# Designing a nanobody against the ATP synthase epsilon chain

The target is the ATP synthase epsilon chain from an Elusimicrobiota bacterium: MNKLLLTILTPNRVLVENLEVESITIPAWDGEMCVLPGHIPYMAQLREGILKYKNGTDEEYISIFWGFFEVYKNKVTILAEDANTPKEIDEEKTRQEYQRAKDALISGGKKESMDELEAQMKKMMINLKLMNIRPKKKNN

The starting nanobody, numbered sequentially along its chain: QVQLQESGGGLVQAGGSLRLSCAASGNTSSIFLTGWYRQAPGKEREFVAGITERLTSYADSVKGRFTISRDNAKNTVYLQMNSLKPEDTAVYYCAALLRLRIRLYWGQGTQVTVSS

The predicted pose of the binder on its target:
């Protein structure tokens, strides 16, 4: 069976490089899309959301906040400003920070500060959504 | 860093044509994608067209009317806009996505006004 070659880059690291996968589900600007082997050449801006990729029984989920992707001859390149795996997220800390930002937004302030808080809340919300799909195991 | 300079905007009658230019300077070898975005008054900035080394892409609203192209020798990307409509009226921005930084760099914008 043909497979895709997936590469995911962020400014700080190569998160995934030339990984063979059977399918990729991408939060494209105009809506979620699934990329399969044989997909026509295509590029699009990504919106914030959850990227999923599958290979056999292995499914992986990654939060994406902004980016672009290109598919060409079964090679998929994703350029993300920021991306997180479930292992990288401290769920309890994220929930606490989300609540603090929500409280600060309700209290009001400068317009610029409110826009920044709203942006931070969007990122935290996506990371919390990622944890609901793929929760970390409890430590002993 | 990359600097982007747009030119070619102006006032045109509906049905007319304009050609926008985006000249890039600085660290142009790291550009992955060059694109055009537009922002009408009271609306969010939206994608219009983009070009990489391999392919081009267009928003549905401009397919068949707009063509993006590139002259690598001049480090310049063009947007040929044909069959212009009043709803195409906006400030048009050139943007470049750098592969190594994964950061959009923006030009200052050029106004396109299409009168009915």
């Amino acid at each position: 069976m043909n497979k895709l070659l997936l590469t995911i880059l962020t400014p700080n690291r190569v998160l995934v490089e030339n990984l063979e996968v059977e399918s990729i589900t991408i939060p494209a600007w105009d809506g979620e899309m699934c990329v399969l082997p044989g997909h026509i050449p295509y590029m699009a801006q990504l919106r914030e959301g959850i990227l999923k990729y599958k290979n056999g029984t292995d499914e992986e989920y990654i939060s994406i906040f902004w980016g672009f992707f290109e598919v060409y001859k079964n090679k998929v390149t994703i350029l993300a400003e920021d991306a997180n795996t479930p292992k990288e997220i401290d769920e309890e800390k994220t929930r606490q920070e989300y609540q603090r930002a929500k409280d600060a937004l309700i209290s009001g302030g400068k317009k610029e500060s409110m826009d920044e808080l709203e942006a931070q809340m969007k990122k935290m919300m996506i990371n919390l959504k990622l944890m609901n799909i793929r929760p970390k195991k409890k430590n002993n | 860093q990359v600097q982007l300079q747009e030119s070619g905007g102006g006032l045109v009658q509906a049905g007319g044509s304009l050609r926008l230019s985006c000249a890039a300077s600085g660290n142009t070898s790291s550009i992955f994608l060059t694109g055009w975005y537009r922002q009408a008054p009271g609306k969010e900035r939206e994608f219009v067209a983009g070009i990489t080394e391999r392919l081009t892409s267009y928003a549905d609203s401009v397919k068949g009317r707009f063509t993006i192209s590139r002259d690598n020798a001049k480090n310049t990307v063009y947007l040929q806009m044909n069959s212009l409509k009043p709803e195409d009226t906006a400030v048009y921005y050139c943007a470049a996505l750098l592969r190594l930084r994964i950061r959009l760099y923006w030009g200052q914008g050029t106004q396109v006004t299409v009168s009915s």

All structures and binding outcomes here are predictions from modeled interfaces, not measurements.

## The CDR2 and CDR3 contacts

The first design combines Ser57Ala and Ile102Thr in the binder, and it ranks far lower than the starting baseline. Ser57 hydrogen-bonds to the backbone of target Met43, while Ile102 lies against target Leu9, Thr10, Pro11, Leu79 and Ala80. Alanine lacks the hydroxyl, and threonine is smaller and more polar than isoleucine. Either could matter, but the model cannot place this variant reliably.

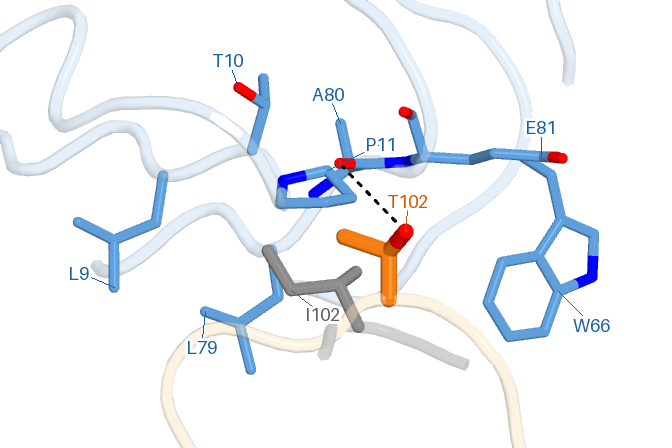
Ile102Thr near target Leu9, Pro11 and Leu79, with the old side chain gray, the new one orange and target residues blue. Dashes in these pictures mark polar contacts in a single prediction; some don't hold up in repeat predictions, and the text doesn't count them.

Gly50Asp is expected to hurt greatly. Binder Gly50, in CDR2, only grazes target Met43, and the variant has no dependable pose. A charged side chain may fit poorly so near a nonpolar surface.

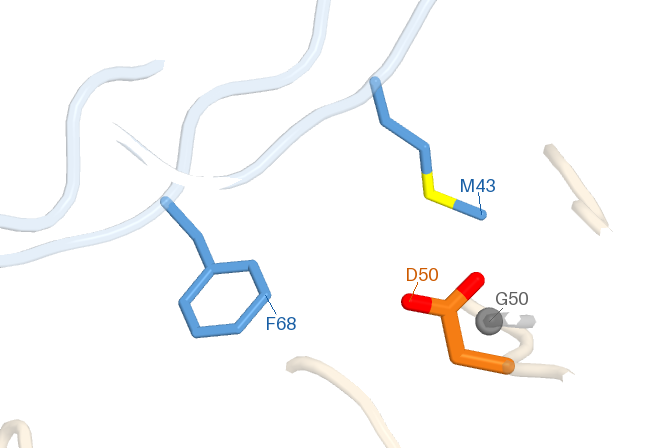
Gly50Asp beside target Met43 and Phe68.

With Leu55Tyr and Leu104Met, the nanobody is far less likely to bind, by the model. Binder Leu55 rests on target Pro41, Tyr42, Met43 and Glu70, and binder Leu104 on target Trp66 and Phe68. A bulkier ring or a more flexible chain could spoil that fit, but the uncertain pose cannot tell us which.

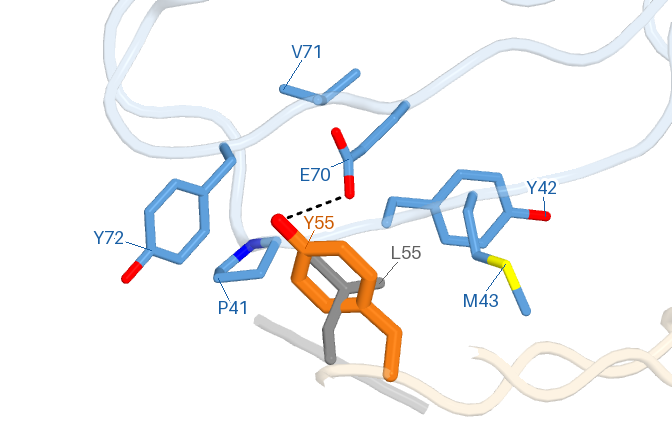
Leu55Tyr among target Pro41, Tyr42, Met43 and Glu70.

## The surface around target Leu79

Phe32Met, in CDR1, ranks far lower. The binder's phenylalanine packs against target Glu70 and Leu79, whereas the methionine variant finds no convincing position. Methionine is also nonpolar, so hydrophobicity alone seems insufficient.

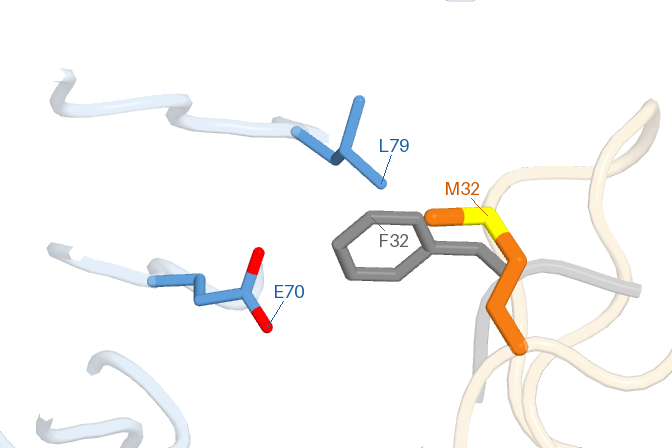
Phe32Met next to target Glu70 and Leu79.

Phe32Leu ranks lower, though by less than methionine. Its placement is also uncertain. Neither aliphatic chain offers a flat ring, which may be what target Glu70 and Leu79 accommodate best.

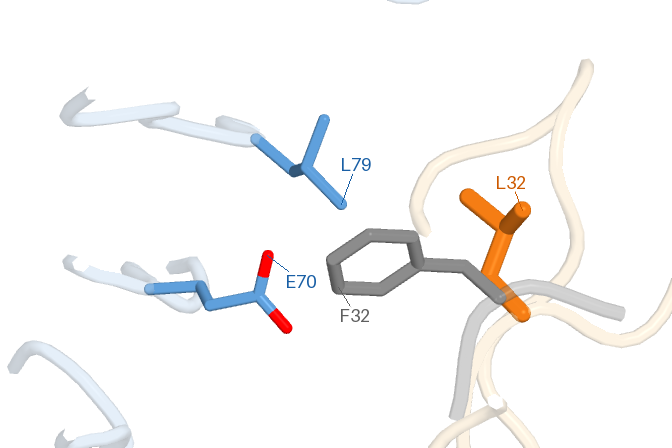
Phe32Leu next to target Glu70 and Leu79.

The CDR3 pair Leu97Ser and Ile102Asn is expected to hurt severely. Binder Leu97 covers target Trp66, Phe68 and Leu79, and Ile102 covers the neighboring patch around target Pro11. No trustworthy pose emerges, plausibly because two polar side chains replace much of the loop's hydrophobic surface.

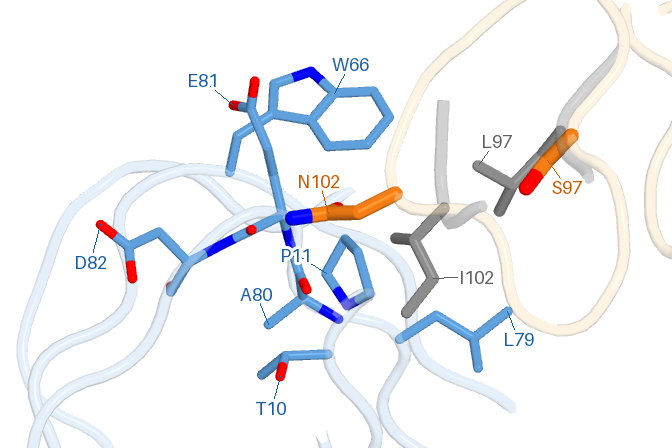
Ile102Asn and Leu97Ser near target Pro11, Trp66 and Leu79, with the variant laid onto the earlier pose.

Phe32Arg makes binding far less likely, by the model. Arginine could in principle pair with target Glu70, but no reliable complex forms. A nearby opposite charge apparently cannot make up for the ring's packing on target Leu79.

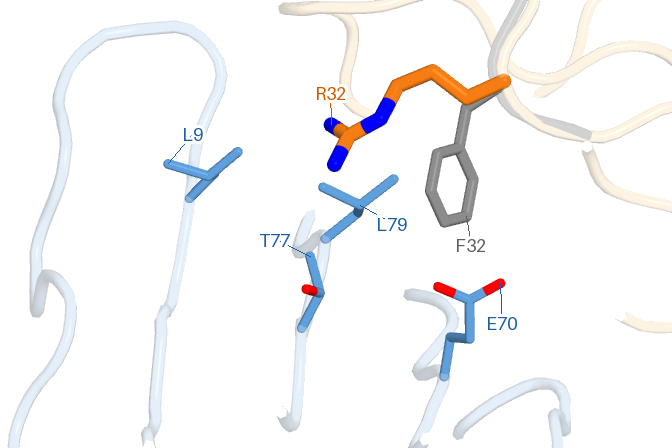
Phe32Arg near target Glu70 and Leu79, with the variant laid onto the earlier pose.

Ser57Asn with Arg99Tyr ranks higher and becomes the baseline. Binder Asn57 keeps serine's packing on target Met43 and its hydrogen bond to that residue's backbone. In CDR3, Arg99 only brushes target Leu9, while Tyr99 settles against target Leu79. An aromatic ring suits this nonpolar patch, although the two changes are not tested separately.

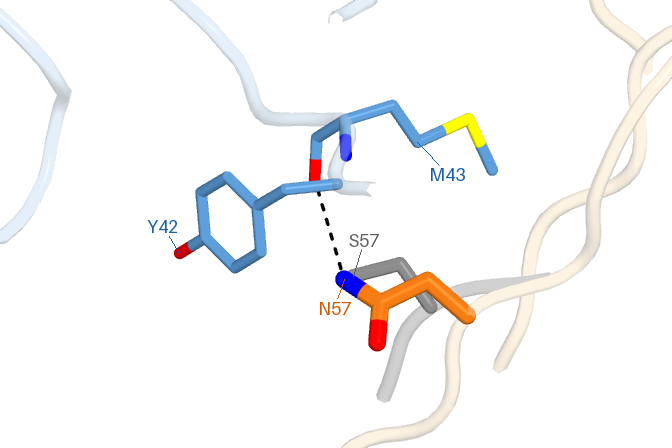
Ser57Asn beside target Tyr42 and Met43.

## CDR2 and target Glu70

Leu55Ala and Thr56Asp together are expected to help, and both are carried forward. Binder Ala55 stays against target Pro41, Tyr42 and Met43 but gives up leucine's reach to Glu70 and Tyr72. Binder Asp56, like the threonine, hardly meets target Met43. Meanwhile binder Phe32 gains packing on target Thr77, so a smaller residue at 55 may let the loops seat differently.

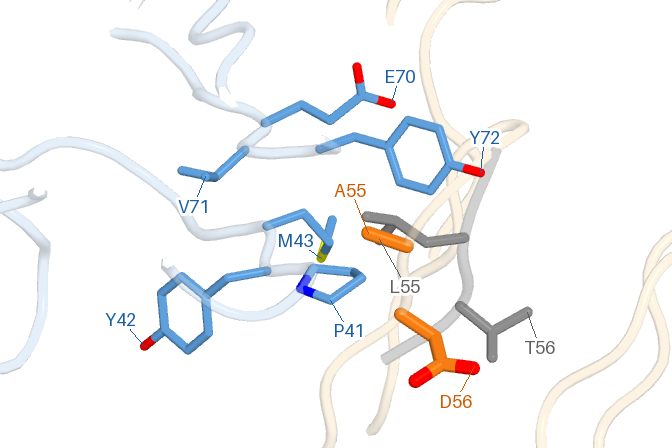
Leu55Ala and Thr56Asp near target Pro41, Tyr42, Met43 and Glu70.

Arg54His ranks higher and joins the baseline. Binder Arg54 forms a salt bridge with target Glu70 and packs on Glu70 and Tyr72. Histidine keeps the packing and exchanges the salt bridge for hydrogen bonds to Glu70, including a backbone bond. Binder Ile102 also picks up contact with target Leu9. Well-placed hydrogen bonds seem to count for more here than a charge pair.

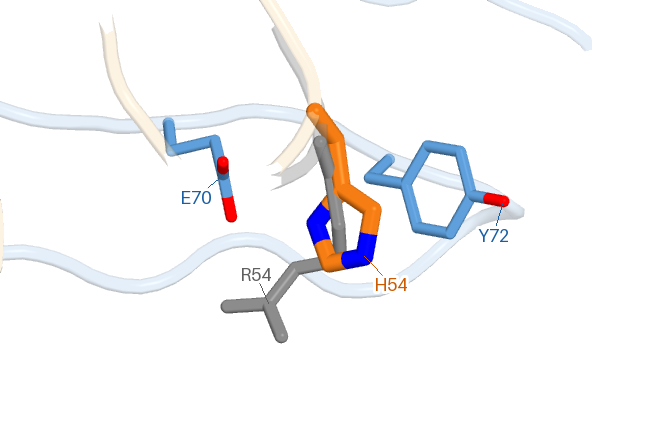
Arg54His against target Glu70 and Tyr72.

A design with His54Gln and Leu98Ile is less likely to bind, by the model. Binder Gln54 still lies on target Glu70 and Tyr72, but histidine's hydrogen bonds disappear. In CDR3, position 98 loses its faint touch on target Leu79, while binder Asn57 gains packing on target Tyr42. The missing bonds are the likelier cause, and the baseline stands.

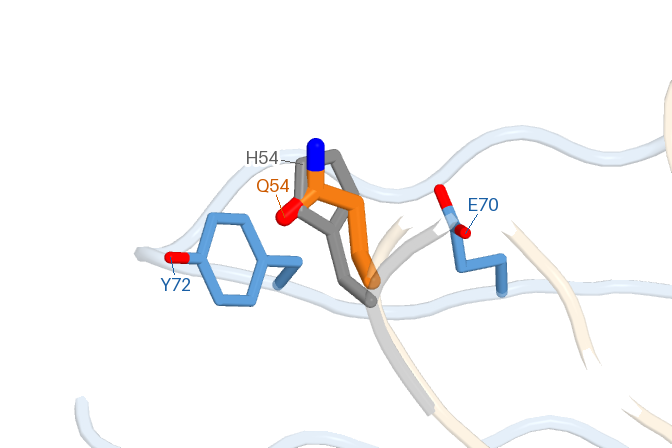
His54Gln against target Glu70 and Tyr72.

Thr52Leu with Glu53Trp ranks lower. Binder Leu52 keeps threonine's packing on target Met43 and Glu70 but loses its hydrogen bond to Glu70. Binder Glu53 scarcely reaches the target, whereas Trp53 makes a backbone hydrogen bond to target Glu70 and covers Glu70, Thr77 and Leu79. Binder Phe32 loses those same partners, suggesting that tryptophan displaces it. New hydrogen bonds from binder Tyr37 and Ala55 apparently do not compensate.

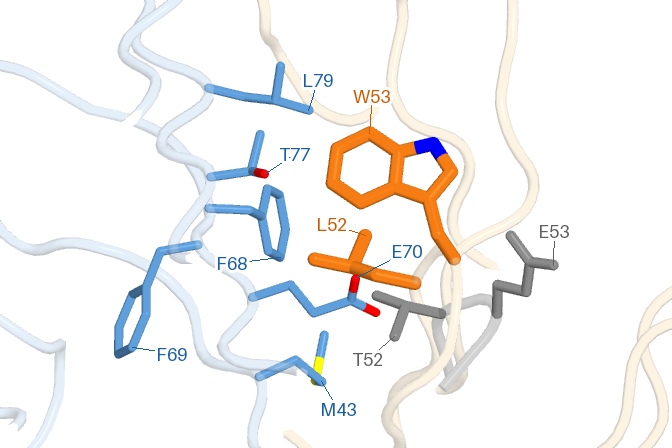
Thr52Leu and Glu53Trp near target Met43, Glu70, Thr77 and Leu79.

## Around target Met43 and Phe68

Leu33Val and Arg101Pro make the nanobody more likely to bind, by the model, and give a new baseline. In CDR1, the shorter Val33 releases target Met43 but holds on to target Phe68. The framework now contributes, with binder Phe47 packing on Phe68 and binder Tyr37 hydrogen-bonding to target Gln45, although binder Ile102 leaves target Ala80. Position 101 makes no lasting contact before or after. Valine may allow a closer approach, or proline may stiffen CDR3.

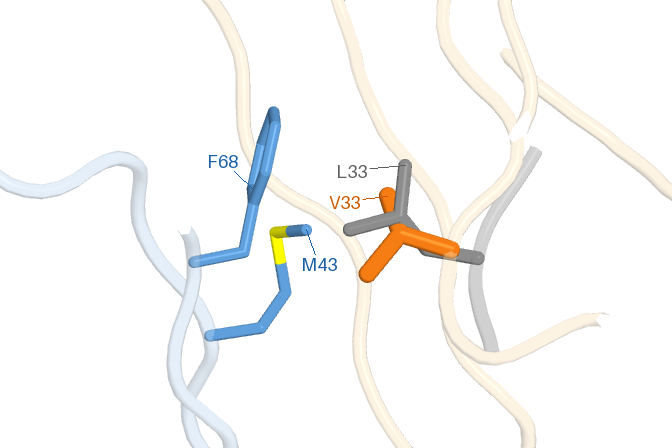
Leu33Val beside target Met43 and Phe68.

Asn57Tyr plus Leu104Pro is expected to hurt badly. In the baseline, binder Asn57 hydrogen-bonds to target Tyr42 and the Met43 backbone. Tyrosine trades both bonds for one to target Glu70 and for broader packing. Binder Pro104 still touches target Trp66, as leucine does, but may distort CDR3. Elsewhere, binder Phe47 and Ala55 gain contacts, while Phe32 loses target Phe69 and Glu70 and Tyr37 loses target Gln45. Wider contact need not mean a better fit.

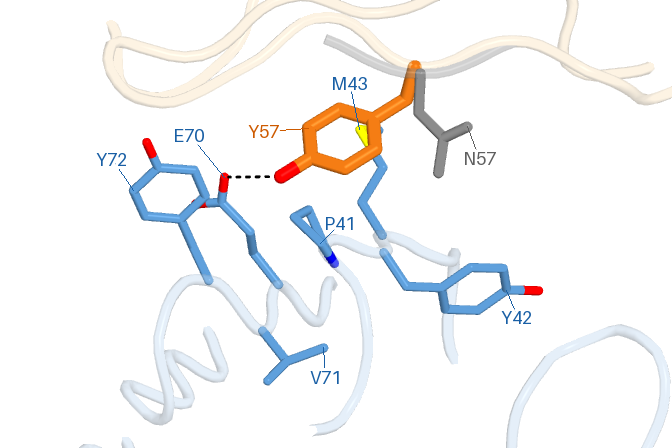
Asn57Tyr near target Tyr42, Met43 and Glu70, with the old binder laid onto the new pose.

The combination of Val33Ala and Asn57Leu ranks far lower and has no well-defined pose. Alanine may be too short to reach target Phe68, and leucine's side chain cannot make asparagine's hydrogen bonds to target Tyr42 and Met43. The two effects cannot be separated.

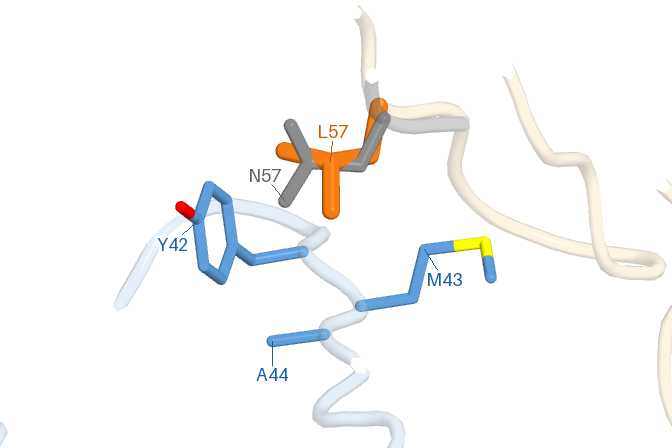
Asn57Leu beside target Tyr42, Met43 and Ala44.

## The strand from target Phe68 to Glu70

Phe32Tyr with Tyr99Phe is far less likely to bind, by the model. Baseline Phe32 nestles among target Phe68, Phe69, Glu70, Thr77 and Leu79. Tyrosine hydrogen-bonds to Glu70 but packs only on Thr77 and Leu79. Binder Phe99 keeps its predecessor's contacts with target Leu9 and Leu79. Binder His54 loses its backbone bond to Glu70, and binder Leu97 leaves target Trp66. The added hydroxyl at 32 may push the binder out of position.

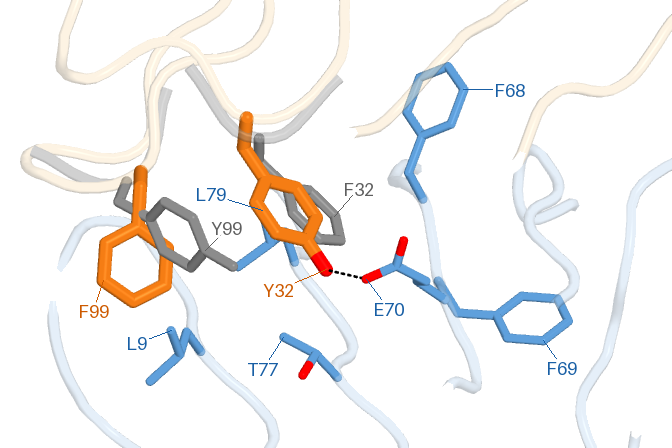
Phe32Tyr and Tyr99Phe near target Leu9, Phe68, Glu70 and Leu79.

Pairing Phe32Leu with Glu53Tyr ranks far lower. Binder Leu32 retains only target Leu79, and Tyr53, like the glutamate, just skims target Glu70. The binder again loses the His54 backbone bond and the Leu97 contact with target Trp66, and Tyr99 slips off target Leu79. Since Phe32Leu alone also ranks lower, the missing ring probably contributes.

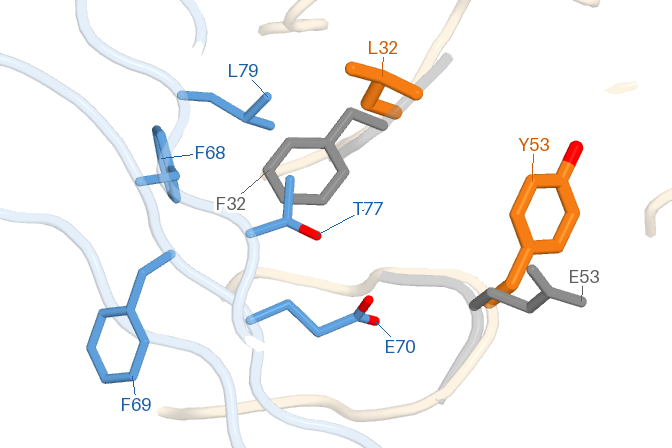
Phe32Leu and Glu53Tyr near target Phe68, Glu70, Thr77 and Leu79.

## What the target wants

The best design carries Leu33Val, Arg54His, Leu55Ala, Thr56Asp, Ser57Asn, Arg99Tyr and Arg101Pro. It ranks far higher than the start, with a confidently predicted interface.

Its sequence: QVQLQESGGGLVQAGGSLRLSCAASGNTSSIFVTGWYRQAPGKEREFVAGITEHADNYADSVKGRFTISRDNAKNTVYLQMNSLKPEDTAVYYCAALLYLPIRLYWGQGTQVTVSS

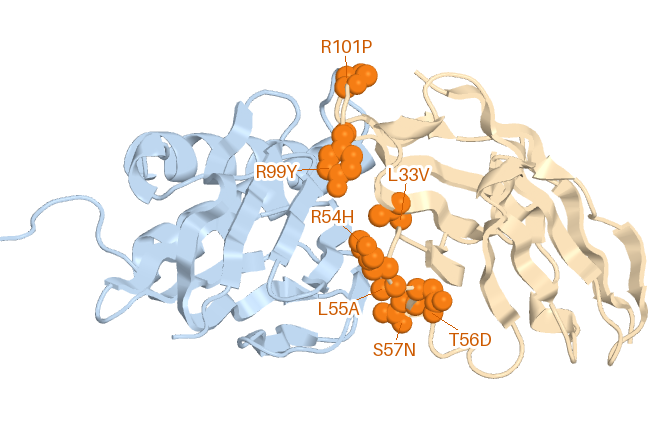
The final complex, with the target pale blue, the binder pale orange and side chains that differ from the start as orange spheres.

The predictions favor nonpolar cover for target Leu9, Pro11, Trp66, Phe68 and Leu79. Binder Phe32 is central, since every design replacing it ranks lower. Around it sit Val33, Phe47, Leu97, Tyr99, Ile102 and Leu104.

They also favor compact hydrogen-bonding side chains in CDR2: binder Thr52 and His54 for target Glu70, and Asn57 for target Tyr42 and the Met43 backbone. A small residue suits binder position 55, and framework Tyr37 adds a bond to target Gln45. Binder Asp60 remains near the like-charged target Asp30, a possible repulsion left untested.

The model argues against aspartate at binder position 50. With less certainty, because these changes come in pairs, it also disfavors polar residues at 97 and 102, large aromatics at 53, 55 and 57, and losing the hydrogen-bonding group at 52 or 57.